User: The target is an HTH hxlR-type domain-containing protein from Actinomycetes: MADPDTHDQTADFEHIDDEVCRSFQRSIEIAGRKWSAAVLMASMRGARRFVEYRSRITGISNQLLSQRLGELEGHGLIERVVVPSTPVQISYRPTDKGASLMRVLHPLVEWSVDNDPLNAPPG

The starting antibody Fv is: VH: QVQLVQSGAEVKKPGASVKVSCKASGYTSDDAYMHWVRQAPGQGLEWMGRIFLGNGLIKYAPRLQDRVTMTRDTSTSTVYMELSSLRSEDTAVYYCARDEQLFNYSMRYWGQGTTVTVSS VL: DVVMTQSPLSLPVTLGQPASISCKSSQSLGERVPFYGPNWFQQRPGQSPRRLIYEASTRASGVPDRFSGSGSGTDFTLKISRVEAEDVGVYYCMQSSLRSSTFGQGTRLEIK

In silico complex, binder last:
Amino acid sequence: MADPDTHDQTADFEHIDDEVCRSFQRSIEIAGRKWSAAVLMASMRGARRFVEYRSRITGISNQLLSQRLGELEGHGLIERVVVPSTPVQISYRPTDKGASLMRVLHPLVEWSVDNDPLNAPPG
Amino acid sequence: QVQLVQSGAEVKKPGASVKVSCKASGYTSDDAYMHWVRQAPGQGLEWMGRIFLGNGLIKYAPRLQDRVTMTRDTSTSTVYMELSSLRSEDTAVYYCARDEQLFNYSMRYWGQGTTVTVSS
Amino acid sequence: DVVMTQSPLSLPVTLGQPASISCKSSQSLGERVPFYGPNWFQQRPGQSPRRLIYEASTRASGVPDRFSGSGSGTDFTLKISRVEAEDVGVYYCMQSSLRSSTFGQGTRLEIK
């Protein structure tokens, strides 16, 4: 089922070919994996140590958090840094690419406040 | 370190408008909200709204949304708040406050405040 | 909108004694998003507000360790372990979300 992102939308979408659509889909699948956006958002908001991510992301298990950090590192969105201290500490911080992705997603986060039924204001 | 410097005090008559500026200096990025918060004499803090420096996305406090306009000029690192149809109840100190970074709404940095007096 | 309710509104304290300020939200703060606790501000007489605590319990840079925040859900607390003369002022809690930011009424701390 193809929705042609084509002639009936706007002139801005007239130049989108199949390769652009597949690239867009890959990007959405990274950000859309359960907890991935939450981990990135926690990172953008200053979480660095594993326990900080866990405490700020309600409901995530240790195993799943570790997996998501590894996946995001593999995509170059988060980097794992050894912090010289006593004892040595591991820090996870956003890369420029990860921060850029979250800047691109920011309007979606704002849109979701107004359009997700679970976030609808009372009354 | 970010510093926020606001425009000077204003005296206005009821029905007029006021436009307050807030200029950021120091190491900054466009990945943060600038908030406007006011404080009437002897009263608490009232959030008026916020504007995202990077793309201009805005949320206004519902109580004020019909009278407040926020704009930004990224080339000068300056935001503006304009309040129209002024009433005596709008007499307050108006603060700008900036978040540290995107998705952080904690108002880390504050301007010195701008006193707006509305009197006949 | 979320209503933030502070108590007490006036808090006279003897120097060197602890102080505790309560802030209750009309709705539970926090969901799947990491930020869900209140921010705490101090406003000394004649000055702009200053951030003390963010995300319920994280102390801001440069804030003395005698200040601490705690709580979850709807109930939050700011504590000062030993009140000093420079702590005089008004303390505000604030919820901060994608939808809005709202302040509590303020708690005036005075030395008695």

Model: Every structure and outcome here reflects a computed view of the interface, not a laboratory measurement.

User: Numbering each chain sequentially, with H: for heavy, L: for light and no prefix for the target, what do H:K59E and H:F103Y do?

Model: They are predicted to impair binding. In the starting design, H:K59 forms a salt bridge with D114, while H:F103 nestles among M41, R45, M102, H106 and V109. The candidate cannot be placed reliably, so charge repulsion and a poorly accommodated hydroxyl are only possible causes.

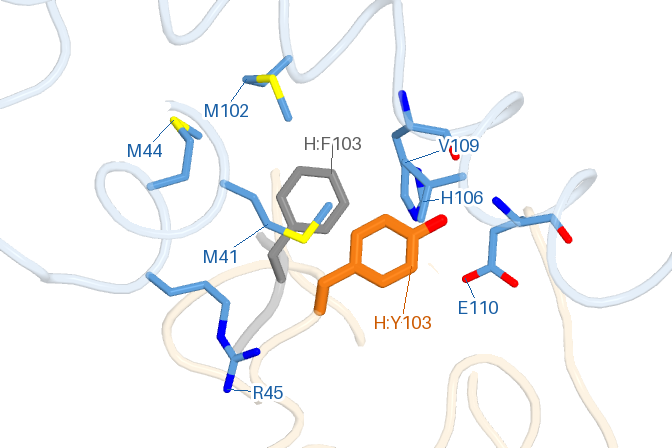
H:F103Y is overlaid on the earlier pose near M41, M102 and V109, with the old side chain gray, the new orange and target residues blue. Here and below, any dashes link polar atoms that lie close in one sampled model; the text counts only contacts that most of the models share.

User: What about H:Y33E, L:L98F and L:R99D?

Model: The result is a predicted loss. Originally, H:Y33 hydrogen-bonds to H106 and E110, and both light-chain residues rest against V113. The new arrangement is uncertain, but two added carboxylates may suit the acidic surface around E110 and D114 poorly.

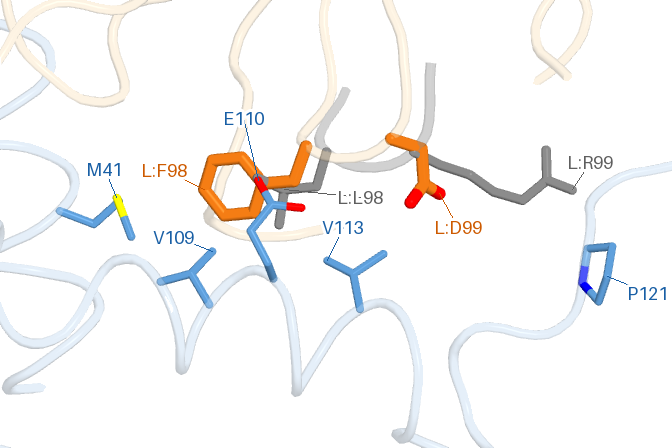
L:L98F and L:R99D appear with V109, V113 and P121.

User: And L:S96G alone?

Model: It is predicted to impair binding. L:S96 has no stable target contact and the candidate has no dependable pose, so contacts do not explain this. Glycine might loosen CDR-L3.

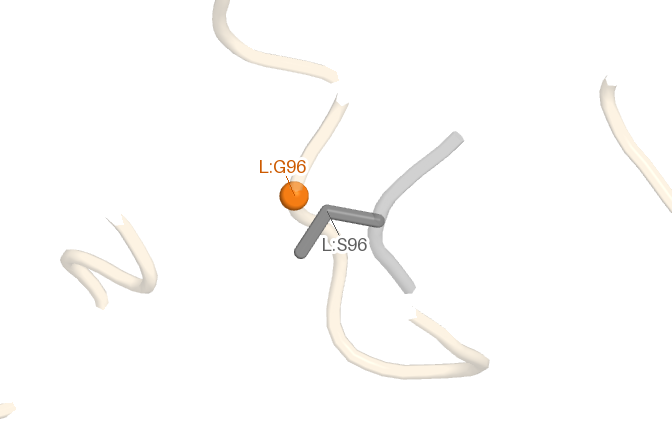
L:S96G is shown with no target residue close enough to draw.

User: How do H:L102E and L:P34D fare?

Model: They bring a predicted loss. H:L102 lies against R103 and H106, and L:P34 grazes R45 and R56. Neither new acid can be located with confidence. Nearby arginines are apparently not enough to make these nonpolar positions jointly welcome negative charge.

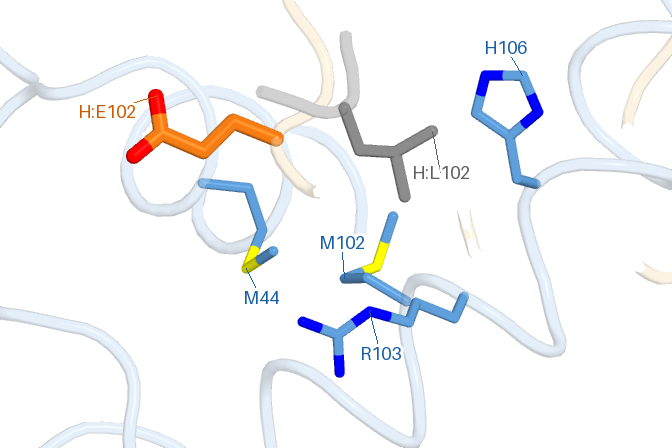
H:L102E is drawn beside M102, R103 and H106.

User: What happens with L:P34I?

Model: It is predicted to improve binding, and this candidate becomes the incumbent. Proline's faint contacts go, and isoleucine makes no consistent ones itself. However, L:R32 gains a backbone hydrogen bond to R45 and packing against R56, while L:V33 meets A38. The substitution may let CDR-L1 settle differently.

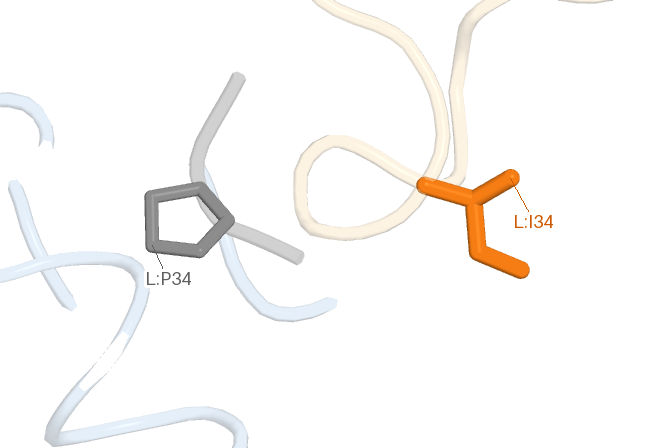
L:P34I is shown with the old binder overlaid on the new pose and no target residue within drawing range.

User: Suppose we add H:D31G, L:E31Q and L:T58I?

Model: That gives a predicted loss. H:D31 forms a salt bridge with R103, whereas L:E31 only brushes target T58 and L:T58 brushes R56. No trustworthy pose emerges. Removing the bridge is a plausible cause, though it is not isolated.

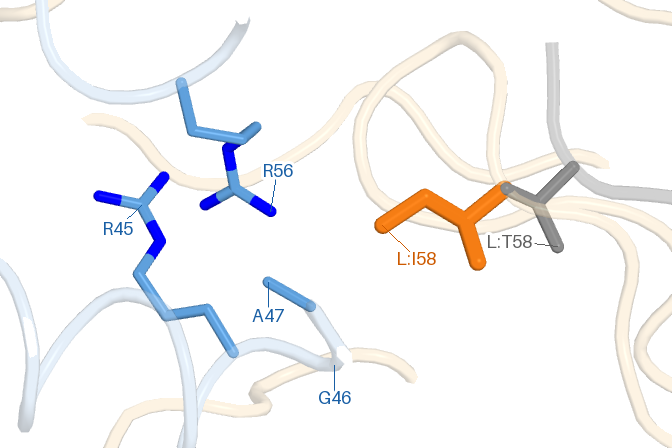
L:T58I appears near R45, G46 and R56.

User: What of L:E55K, L:T58Y and L:R99Y?

Model: The predicted loss is large. In the incumbent, L:E55 pairs with R45, L:T58 skims R56, and L:R99 hydrogen-bonds to N119 while touching V113 and P121. The new contacts are unresolved, but lysine could repel R45, and tyrosine may not reproduce arginine's hydrogen bonds.

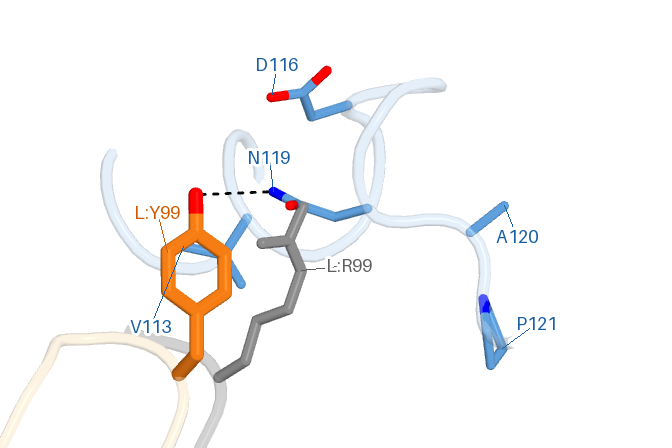
L:R99Y is shown with V113, N119 and P121.

User: How about H:Q101I with L:Q27V?

Model: This pair is predicted to impair binding. H:Q101 hydrogen-bonds to the M44 backbone, which an isoleucine side chain cannot do, and L:Q27 has no lasting target contact. That points tentatively to the heavy-chain substitution, although the candidate's placement is uncertain.

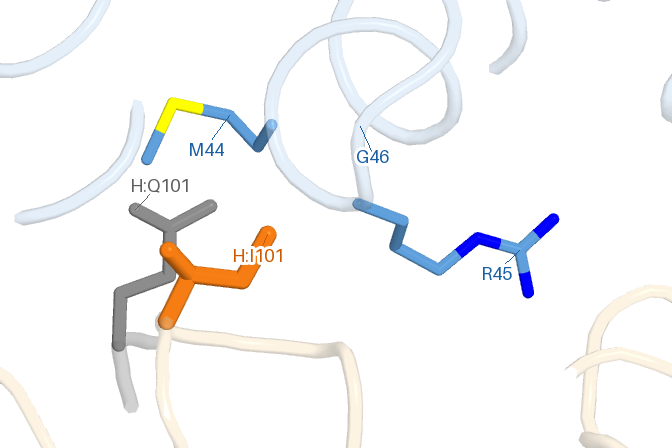
H:Q101I is drawn with M44, R45 and G46.

User: What follows from H:L53P, H:L102M and H:N104S?

Model: A predicted gain, so all three enter the incumbent. H:M102 keeps leucine's contacts with R103 and H106 and also reaches target M44 and M102, suggesting that a flexible nonpolar chain fits this patch. H:S104 grazes R45, and position H:53 still makes no steady contact.

Elsewhere, H:N55 gains a hydrogen bond to H106, H:Q101 shifts its bond from the backbone of M44 to that of R45, and CDR-L1 loses backbone bonds to T58 and R45. No single substitution can take the credit.

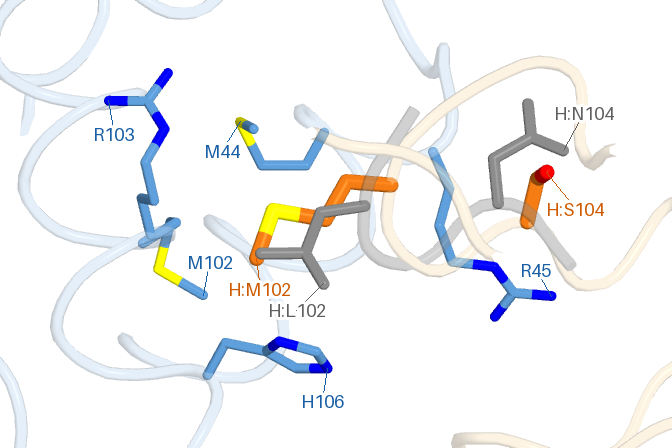
H:L102M and H:N104S appear with M44, R45, M102, R103 and H106.

User: And H:Y33K with L:V33L?

Model: Together they are predicted to impair binding. L:L33 packs against A38 and M41, where valine makes only glancing contacts. But H:K33 hardly reaches E110 and lacks tyrosine's hydrogen bonds and H106 packing. Neighboring contacts with R103, H106 and E110 also disappear, so the heavy-chain disruption probably outweighs the added packing.

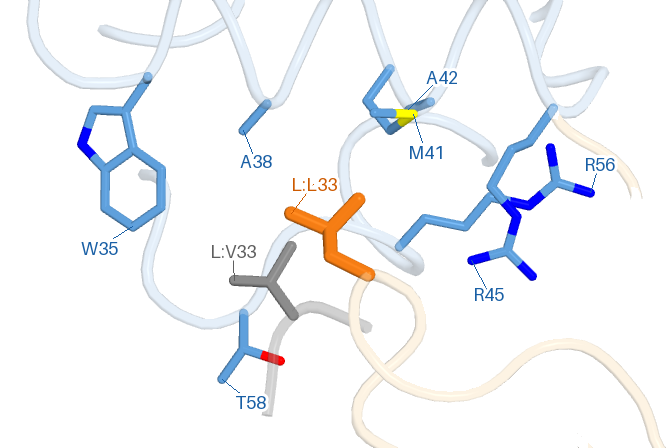
L:V33L is shown among W35, A38, M41 and R56.

User: What do H:R50Y and H:K59R change?

Model: They produce a predicted loss. H:R59 retains lysine's salt bridges with E110 and D114, but H:Y50 offers E110 a hydrogen bond in place of a salt bridge. H:L57 also leaves P107, while H:Q101 regains its M44 bond. Reduced charge pairing at E110 is a likely explanation.

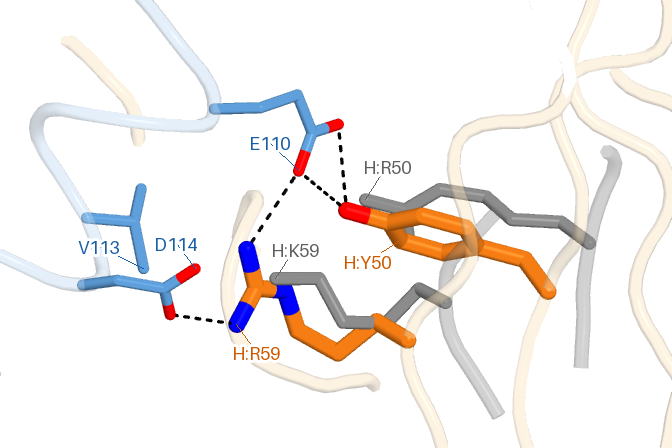
H:R50Y and H:K59R are drawn with E110, V113 and D114.

User: How does a candidate with H:N55D, L:I34P and L:Y36S compare?

Model: Predicted binding is essentially unchanged, and the incumbent stays. H:D55 preserves the H106 hydrogen bond. Restoring proline trades the M41 packing that L:I34 has by now acquired for light touches on A38, R45, R56 and I57. L:S36 brushes R45, and L:G30 recovers its backbone bond to T58.

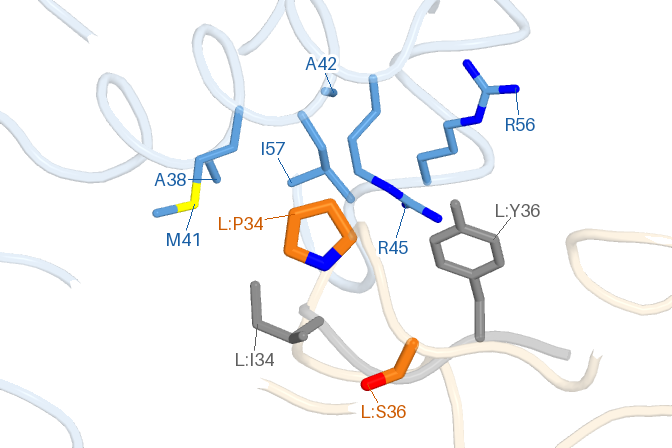
L:I34P and L:Y36S appear near A38, M41, R45 and R56.

User: What about H:N55D with L:Y36V?

Model: This is a predicted gain, and both carry forward. H:D55 again hydrogen-bonds to H106, while L:V36 lightly touches R45, where tyrosine has no steady contact. Since the previous candidate also has H:D55, the difference between them lies in keeping L:I34, having valine at L:36, or both.

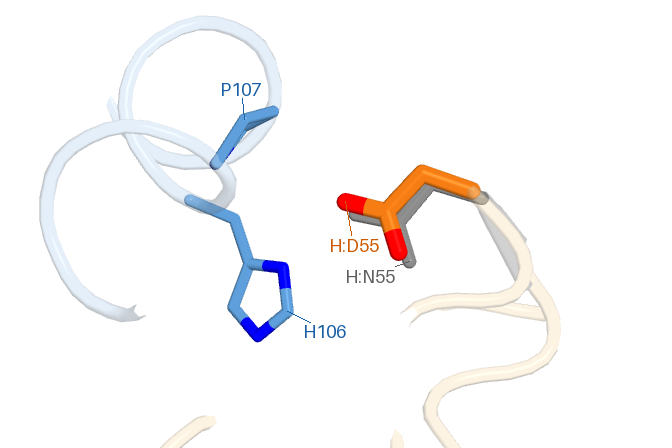
H:N55D is shown beside H106 and P107.

User: And H:G54D, H:Q101R and H:Y105S?

Model: They are predicted to improve binding and join the incumbent. Unlike glycine, H:D54 packs against R103, whose charge may suit it. H:R101 lies along R45 and G46, giving up glutamine's hydrogen bond and approaching the like-charged R48. Position H:105 has no stable contact before or after.

L:E31 gains packing on T58 and L:V33 a backbone bond to R45. Meanwhile, H:F103 and L:F35 lose their backbone bonds to R45, and H:F103 leaves H106. These mixed changes do not single out a cause.

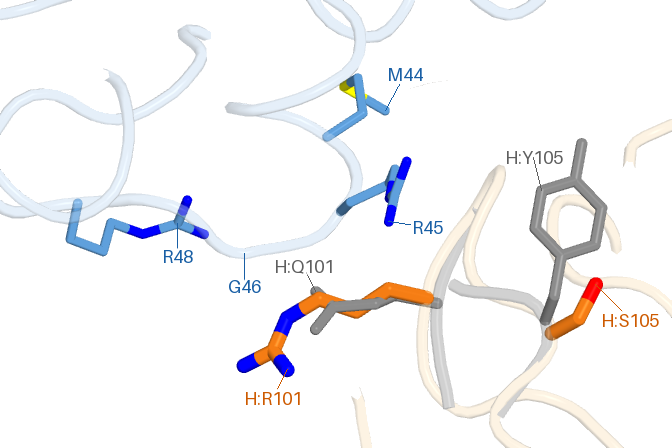
H:Q101R and H:Y105S appear with M44, R45, G46 and R48.

User: Which design is best overall?

Model: It is this incumbent: VH: QVQLVQSGAEVKKPGASVKVSCKASGYTSDDAYMHWVRQAPGQGLEWMGRIFPDDGLIKYAPRLQDRVTMTRDTSTSTVYMELSSLRSEDTAVYYCARDERMFSSSMRYWGQGTTVTVSS VL: DVVMTQSPLSLPVTLGQPASISCKSSQSLGERVIFVGPNWFQQRPGQSPRRLIYEASTRASGVPDRFSGSGSGTDFTLKISRVEAEDVGVYYCMQSSLRSSTFGQGTRLEIK

It carries H:L53P, H:G54D, H:N55D, H:Q101R, H:L102M, H:N104S, H:Y105S, L:P34I and L:Y36V. The predicted gain over the start is large, with moderate confidence in the modelled interface.

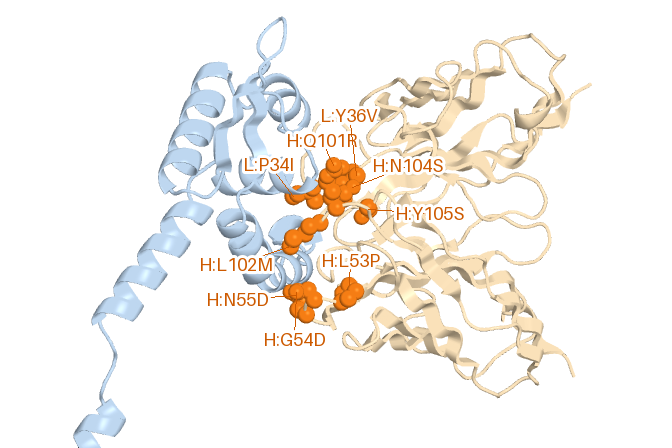
The final complex shows the target in pale blue, the binder in pale orange and the substituted side chains as orange spheres.

User: What does this target want from a binder?

Model: The predictions favor a nonpolar center, with flexible H:M102 and aromatic H:F103 covering M41, M44, M102 and V109. Beside it, H106 takes aromatic packing from H:Y33 and H:F52 and hydrogen bonds from H:Y33 and H:D55.

Around that center, they favor complementary charges: basic H:R50 and H:K59 toward the E110 and D114 patch, acidic H:D31 and H:D54 toward R103, and acidic L:E55 toward R45 and R56. Branched nonpolar residues at L:33, L:34 and L:36 suit CDR-L1, while L:L98 and L:R99 cover V113.

The predictions argue against reversing or removing the salt-bridging charges, putting charge at H:33 or H:102, adding a hydroxyl at H:103, or placing glycine at L:96. Only the glycine is tested alone, so the other cautions are inferences from combined substitutions.